Q: How does a binder grip a site that mixes acidic side chains, which are costly to pull out of water, with greasy and aromatic ones? The target is a DUF6879 domain-containing protein from Actinomycetes, and the binder is a nanobody, numbered sequentially rather than by an antibody scheme.

Target: MGTPLTNEKFEDLLAAATSSAVHLELRDAYMADASFVAWLETGDVSTDANDEWWISTVGKAVSRGVDVRRARIVSEPLSDYTRWLWECTDSVNLTAGEQVRWLPRHRSAGLLTPPSDFWVFDSAVLVWNHFAGDGEWAGNEVTRDKSLVAQCSTAFAAVWQRAIDHGEYRPS

Starting nanobody: QLQLVESGGGLVQAGGSMRLSCAASGTIRNYTVGWHRQAPGKQRELVAKIVGGRTDYDDSVKGRFTISRDNTKNTVYLQMNSLKVEDTAVYYCAAYVGRYVPSEYWGQGTQVTVSS

Predicted structure:
């Protein structure tokens, strides 16, 4: 079990952002939650209080003009977890105002990415999200190291340029 | 920051029953909540968890332990029946949310001692 490695909160970093918030997701599974369990049981997409919180929180940033983008590198055929995320993207992420793109891992040859998931805010603040081998949360780290921020921003941009818009993505 | 406080532990004879409570300082409706235990000299292990309408149990406690949640009281319970000496441990409550802002919260633990 991991714990947060810093006392800077994600919601405060997003609230302080003025131009951009970009997120790279690299895993085929993360922590289970109540919505994922419900989807496994019934196949129905449902929103919960966490989804509503996300929509409100990100929606505020988008209303201020923050460009919020999410790139998901996934293995095909999709895991149950990433298929669930794909089914929820319209009602949660797009509703919040995020732009979402997908990159099948077999189409990622030649791209250099860091080994861990991350956010970059305003091309200035890098937040690493760490996960254990089984997908359980292992902590986060915040850094303002200009070299790391620049490398992650470049990696995100390269993934973004190659990735497929959510509305056009047809998973196998 | 969510705070969790366990209660209900103590001494019980083998074959007896005990109910542990995990009171949260805020809403836990959408968290995964689990009970873990750590016996002397052993690693902490997940005993039971509840997420949404689903429960899951370690094989060693199936049929004997029941996890439940009361969202109006922000409390999760572990009903322990047919207790065995090997159930002796410190029991910890943990709450997890990971989809958006990954977090985990742990209580301080409550001792359960099962005497023969």
């Amino acid at each position: 079990m991991g714990t947060p490695l810093t006392n800077e909160k994600f919601e405060d970093l997003l609230a302080a952002a003025t131009s951009s918030a970009v997120h790279l997701e690299l895993r085929d599974a993360y922590m289970a939650d109540a919505s994922f369990v419900a989807w496994l049981e019934t196949g129905d997409v449902s929103t919960d209080a966490n989804d509503e919180w996300w929509i409100s929180t990100v929606g505020k940033a988008v209303s201020r003009g923050v460009d919020v983008r999410r790139a998901r590198i996934v293995s095909e055929p999709l895991s149950d977890y990433t298929r669930w995320l794909w089914e929820c993207t319209d009602s949660v992420n797009l509703t919040a105002g995020e732009q979402v793109r997908w990159l099948p891992r077999h189409r990622s040859a030649g791209l250099l990415t860091p080994p861990s998931d991350f956010w970059v805010f305003d091309s200035a603040v890098l937040v690493w999200n760490h996960f254990a081998g089984d997908g359980e949360w292992a902590g986060n780290e915040v850094t303002r190291d200009k070299s790391l921020v620049a490398q992650c921003s470049t990696a995100f941009a390269a993934v973004w340029q190659r990735a497929i818009d959510h509305g056009e993505y047809r998973p196998s | 920051q969510l705070q969790l406080v366990e209660s209900g532990g103590g001494l019980v004879q083998a074959g007896g029953s005990m109910r542990l409570s995990c009171a949260a300082s805020g809403t836990i409706r959408n968290y995964t909540v689990g009970w873990h235990r750590q016996a002397p000299g052993k690693q902490r292990e997940l005993v039971a968890k509840i997420v949404g309408g689903r429960t899951d149990y370690d094989d060693s406690v199936k049929g004997r332990f029941t996890i439940s949640r009361d969202n109006t009281k922000n409390t999760v319970y572990l009903q322990m029946n047919s207790l065995k000496v090997e159930d002796t441990a410190v029991y910890y409550c943990a709450a997890y949310v990971g989809r958006y802002v990954p977090s985990e919260y742990w209580g301080q633990g409550t001792q359960v001692t099962v005497s023969s």

A: In principle, it covers the nonpolar surface while giving buried polar groups a partner. All structures and binding effects here are computed rather than measured, and may be mistaken. Each candidate is compared with its parent, the best design so far.

Q: Is Y100I, in the binder's CDR3 loop, likely to gain or lose affinity?

A: The parent has no reliable docking position, so its Tyr100 has no known partners. The candidate is likely to lose affinity. It cannot be placed confidently either, so contacts offer no explanation.

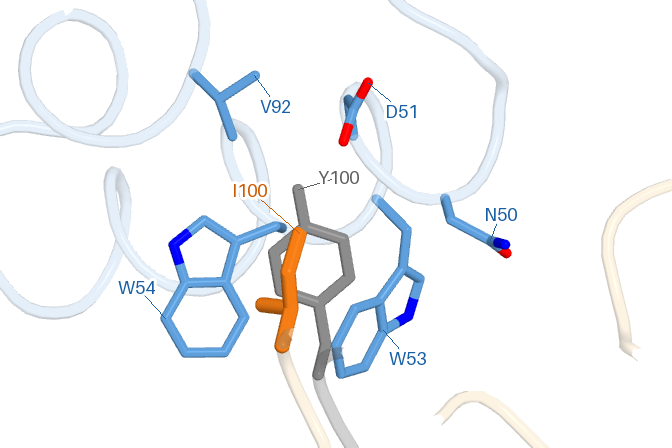
Y100I is shown with the old side chain gray, the new one orange, and target Asn50, Asp51 and Trp54 blue. Each close-up shows one of several predicted models, with close polar atoms joined by dashes; the discussion ignores those that don't recur across predictions.

Q: True or false: T32P in CDR1 with E104S in CDR3 makes a weaker binder.

A: True, it is predicted to be weaker. The binding geometry stays unresolved, and neither mutation can be singled out.

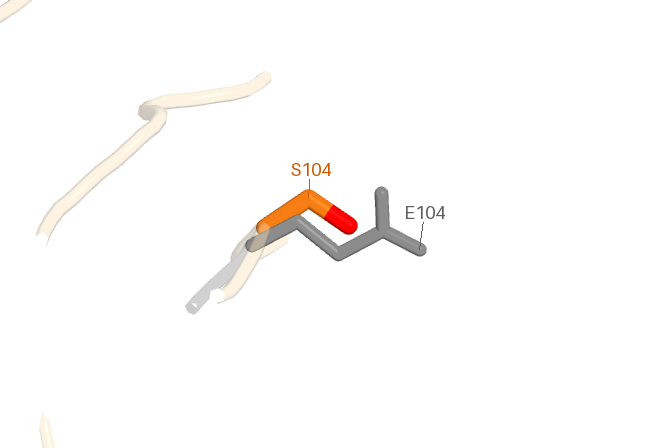
E104S is shown with the old binder laid onto the new pose.

Q: Does T32W with R99Y, adding aromatics to CDR1 and CDR3, sacrifice binding strength?

A: Yes, predicted strength falls, again without a trustworthy complex to explain it. The starting design remains the parent.

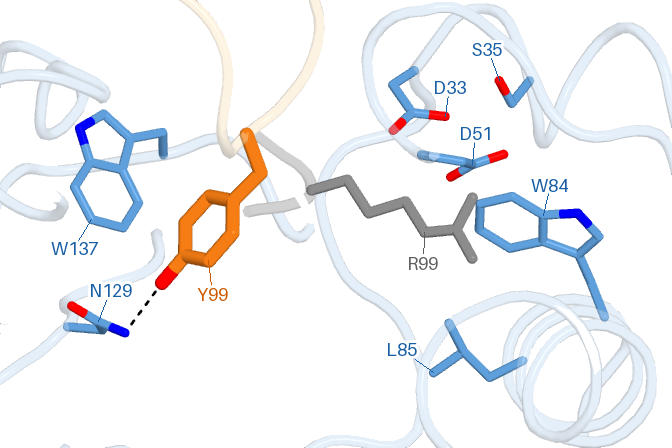
R99Y is shown with target Asp51, Trp84 and Leu85.

Q: Assess R99K with E104M, both in CDR3.

A: This candidate is likely to gain affinity, and becomes the parent. A defined complex emerges: binder Lys99 forms a salt bridge with target Asp51 and lies against Trp84, Leu85 and Cys88, while binder Met104 rests on target Trp137. Lysine's charged tip and hydrocarbon stem plausibly suit that mixed patch, though the gain belongs to the pair.

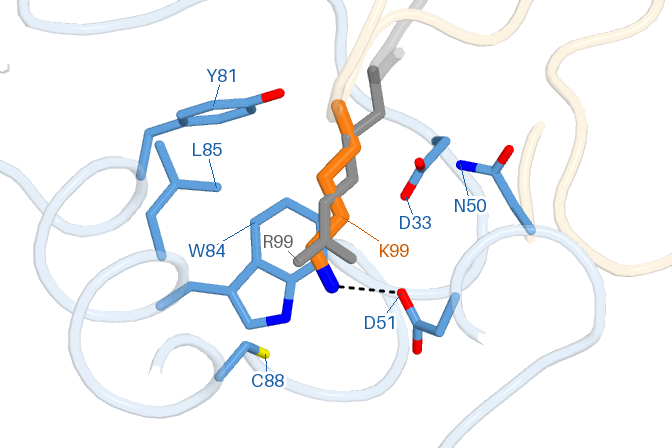
R99K is shown among target Asp51, Trp84, Leu85 and Cys88.

Q: True or false: N30G in CDR1 with the reversion M104E weakens binding.

A: Binder Asn30 shares a backbone hydrogen bond with target Ala34 and touches Asp48; binder Met104 meets target Trp137. True, predicted binding weakens. The binder shifts, its Gly30 only grazing the target and its Pro102 reaching target Met31. Binder Glu104 hydrogen-bonds to target Lys9 and Trp137, but these bonds may not repay glycine's flexibility or the cost of desolvating a charge.

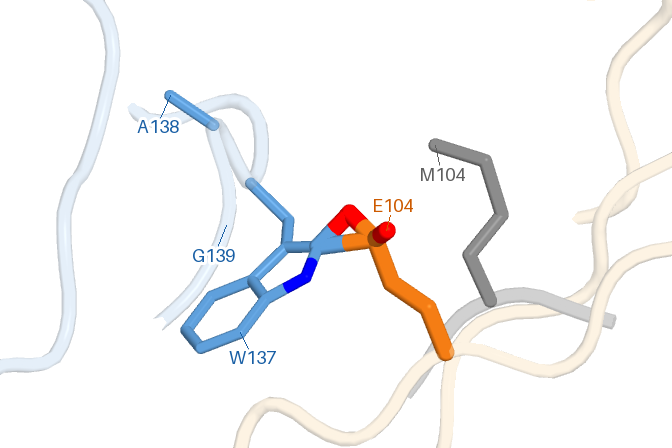
M104E is shown beside target Trp137, Ala138 and Gly139.

Q: Does T32I alone cost binding strength?

A: Binder Thr32 hydrogen-bonds to the backbone of target Ala32. Yes, modelled strength drops. Isoleucine sits against target Met31, Ala32 and Asp33, but that packing apparently fails to make up for the lost hydroxyl.

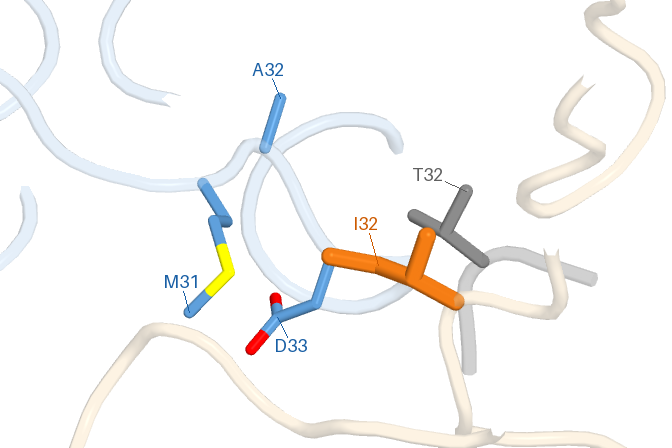
T32I is shown beside target Met31, Ala32 and Asp33.

Q: Is K99P with Y105L, both in CDR3, likely to gain or lose affinity?

A: Binder Lys99 holds the salt bridge to target Asp51, while binder Tyr105 just brushes target Asn7. A large loss is predicted, and no dependable complex remains. Proline removes the charge and constrains the backbone, a plausible cause, though Y105L may contribute.

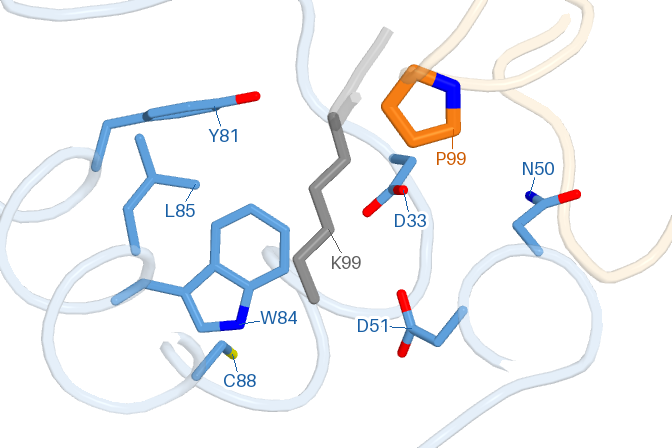
K99P is shown with target Asp51, Trp84 and Leu85.

Q: True or false: R29S in CDR1 makes a weaker binder.

A: Binder Arg29 scarcely reaches target Ala34. False; predicted binding barely shifts, and the parent stays. Serine makes the same glancing contact, suggesting that this side chain contributes little.

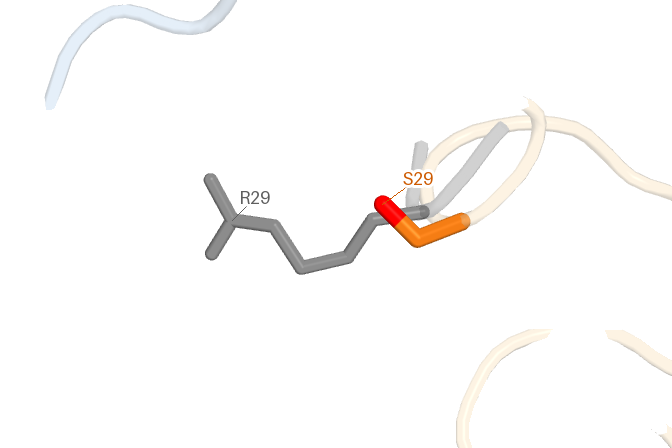
R29S is shown in close-up.

Q: Does G53A in CDR2 with K99D sacrifice strength?

A: Binder Gly53 skims target Val37, and binder Lys99 pairs with target Asp51. Yes, computed strength falls sharply, and the docking becomes uncertain. An aspartate would probably repel target Asp51, although the alanine's effect is not separated out.

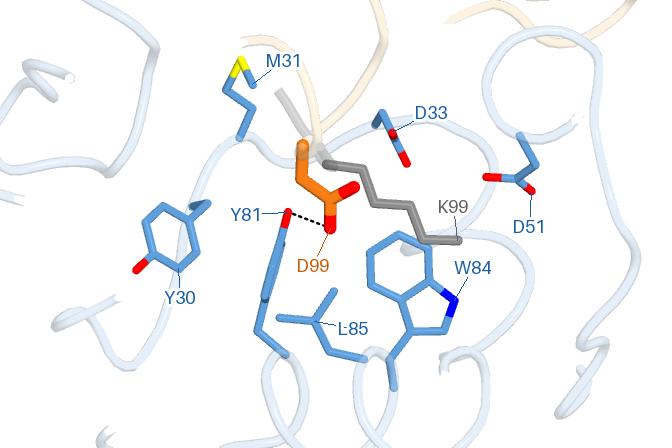
K99D is shown with target Asp33, Asp51 and Trp84.

Q: Assess P102I with M104W in CDR3.

A: Binder Pro102 nestles against target Asn129, Phe131 and Trp137, sharing that tryptophan with binder Met104. Affinity is likely to fall. The binder repositions: its Ile102 meets target Phe10 and Trp119, its Trp104 finds no lasting partner, and its Val101 leaves target Phe10. Fresh contacts with target Asn50 and Glu136 apparently cannot compensate for the disturbed fit.

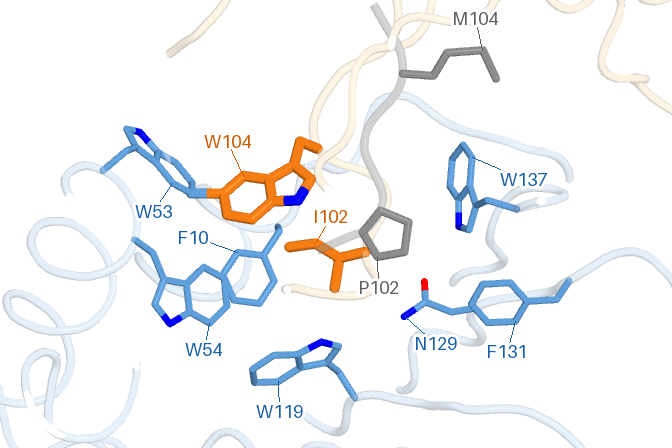
P102I and M104W are shown with target Phe10, Trp119, Phe131 and Trp137.

Q: True or false: Y100I weakens the current parent.

A: Here binder Tyr100 lies against target Asn50, Asp51, Trp54 and Val92, and hydrogen-bonds to that aspartate. True, weaker binding is expected. The candidate has no convincing placement, perhaps because isoleucine supplies neither the broad ring nor the hydroxyl.

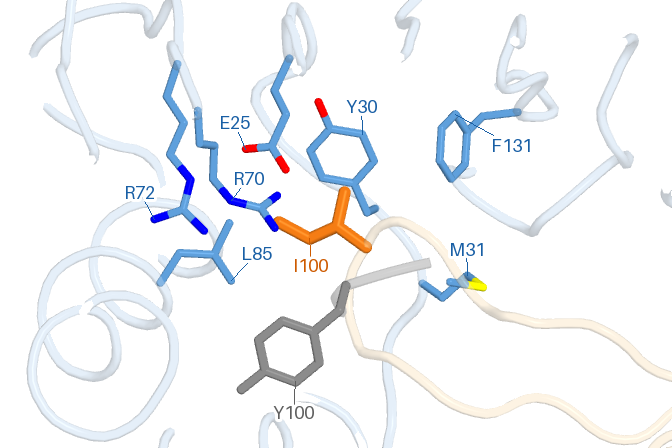
Y100I is shown with target Tyr30, Met31, Arg70 and Phe131.

Q: Does N30Y with Y31I, in CDR1, give up binding strength?

A: Binder Asn30 engages target Ala34 and Asp48, while binder Tyr31 only grazes that alanine. Yes, predicted strength drops greatly, leaving no well-defined complex. A bulky ring at binder position 30 might disrupt the backbone pairing, but either mutation could be responsible.

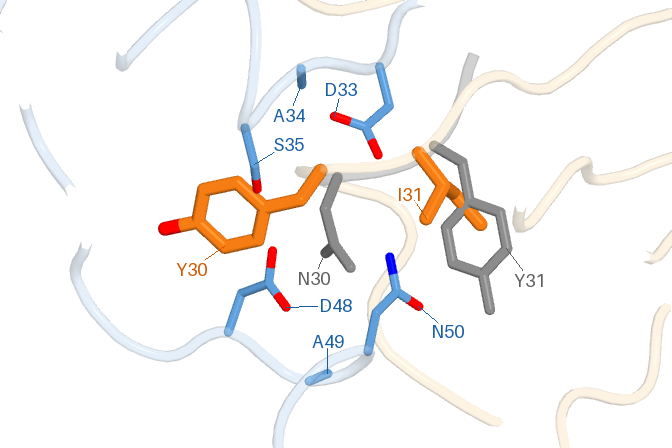
N30Y and Y31I are shown near target Ala34, Asp48 and Asn50.

Q: Is Y100F with P102I likely to gain or lose affinity?

A: Binder Tyr100 hydrogen-bonds to target Asp51, and binder Pro102 touches target Asn129, Phe131 and Trp137. It is likely to lose affinity. Binder Phe100 keeps the ring's packing without the hydrogen bond, while binder Ile102 moves to target Phe10 and Trp54. The binder's Val101 trades target Phe10 for Phe131, and its Lys99 leaves target Cys88. Both P102I candidates shift position, hinting that proline sets the loop's shape.

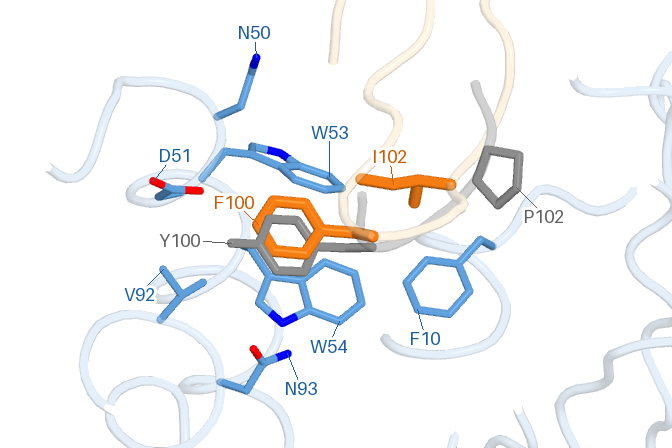
Y100F and P102I are shown with target Phe10, Asp51 and Trp54.

Q: True or false: K99L with Y105F makes a weaker binder.

A: Binder Lys99 combines its salt bridge with nonpolar packing; binder Tyr105 hardly meets target Asn7. True, it is predicted to be far weaker, with no settled binding mode. Greasy bulk probably cannot replace the lysine's charge, though Y105F is not tested separately.

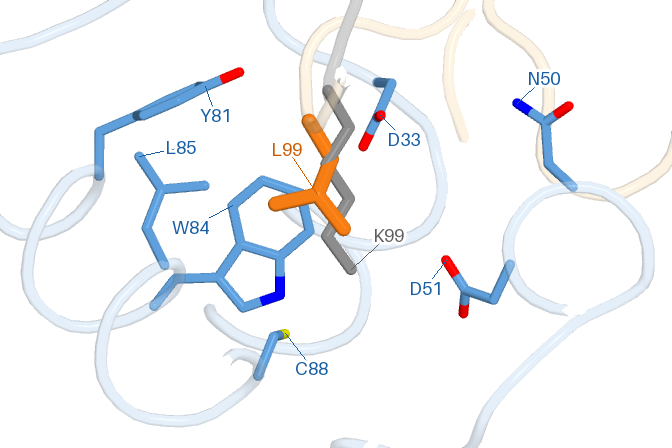
K99L is shown among target Asp51, Trp84, Leu85 and Cys88.

Q: Does Y96F in CDR3 sacrifice binding strength?

A: Binder Tyr96 rests on target Met31. No, predicted strength improves, and this becomes the parent. Phenylalanine keeps that contact and adds target Trp137. Without the hydroxyl, the ring presumably fits these nonpolar neighbours better.

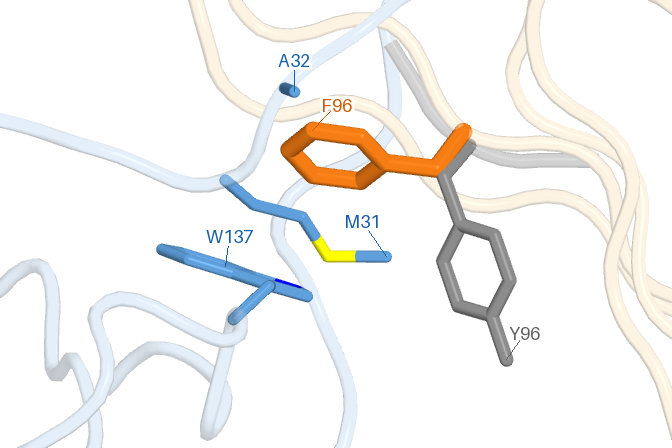
Y96F is shown with target Met31, Ala32 and Trp137.

Q: Assess T32Y in CDR1 with V97I in CDR3.

A: Binder Thr32 touches target Met31 and bonds to the Ala32 backbone; binder Val97 contacts target Asp33 and Asn50. A large affinity gain is predicted, and both mutations are kept. Binder Tyr32 lies on target Met31, binder Ile97 meets target Asn50, and binder Asn30 gains a hydrogen bond to target Asp48. The mutated residues gain no partners, so contacts explain this only partly. Larger side chains may seat the loops better, and the threonine's hydrogen bond appears dispensable here.

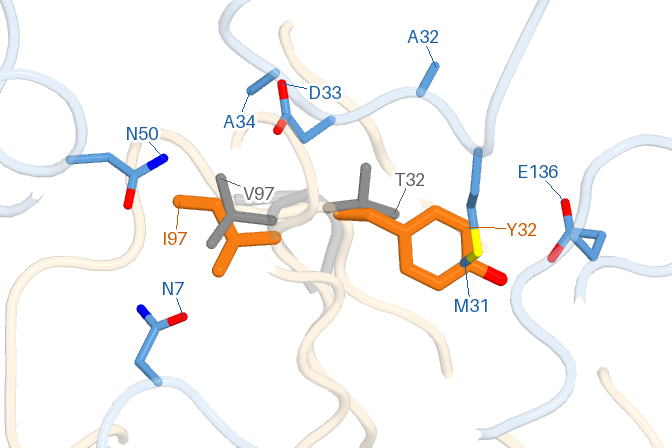
T32Y and V97I are shown with target Met31, Asp33 and Asn50.

Q: True or false: Y32S with Y105H weakens binding.

A: Binder Tyr32 covers target Met31, and binder Tyr105 now leans on target Thr6 and hydrogen-bonds to Glu8. True, modelled binding weakens, so the parent stays. Binder Ser32 only skims target Met31, Ala32 and Asp33, binder His105 has no stable contact, and binder Gln1 loses its backbone hydrogen bond to target Glu8. The smaller side chains probably lack the reach.

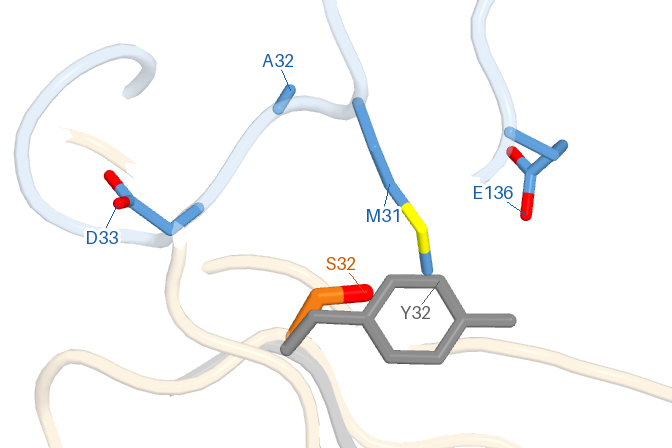
Y32S is shown near target Met31, Ala32 and Asp33.

Q: Which design comes out best overall?

A: The one carrying T32Y, Y96F, V97I, R99K and E104M, which is predicted to bind far better than the start, with a confidently modelled interface.

Final nanobody: QLQLVESGGGLVQAGGSMRLSCAASGTIRNYYVGWHRQAPGKQRELVAKIVGGRTDYDDSVKGRFTISRDNTKNTVYLQMNSLKVEDTAVYYCAAFIGKYVPSMYWGQGTQVTVSS

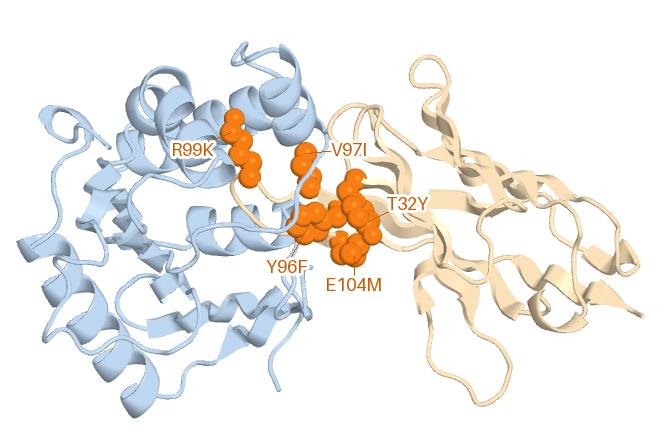
The final complex is shown with the target pale blue, the binder pale orange, and side chains that differ from the start as orange spheres.

Q: What does this target want from a binder?

A: The predictions favor a CDR3 that serves polar and greasy partners together. Binder Lys99 and Tyr100 offer target Asp51 a positive charge and a hydroxyl while covering nearby nonpolar surface. Binder Phe96 supplies a plain ring for target Met31 and Trp137, binder Val101 a compact hydrophobe for target Phe10 and Trp53, and binder Pro102 a rigid contact with target Phe131 and Trp137. Binder Tyr32 and Ile97 are favored as a pair. The binder's Met104 is retained, but is not among the final contacts.

Around that core, the binder needs polar partners: its Asn30 for target Ala34 and Asp48, its Arg54 for target Glu41, its Ser103 for target Asn7, and its Tyr105 for target Glu8. The roles of binder positions 54, 101 and 103 rest on modelled contacts alone.

The largest predicted losses come with proline, aspartate or leucine at binder position 99, or with changing positions 30 and 31 together, all in double mutants. The predictions also disfavor isoleucine at binder position 32 or 100, and both candidates that replace its Pro102, whereas position 29 tolerates serine.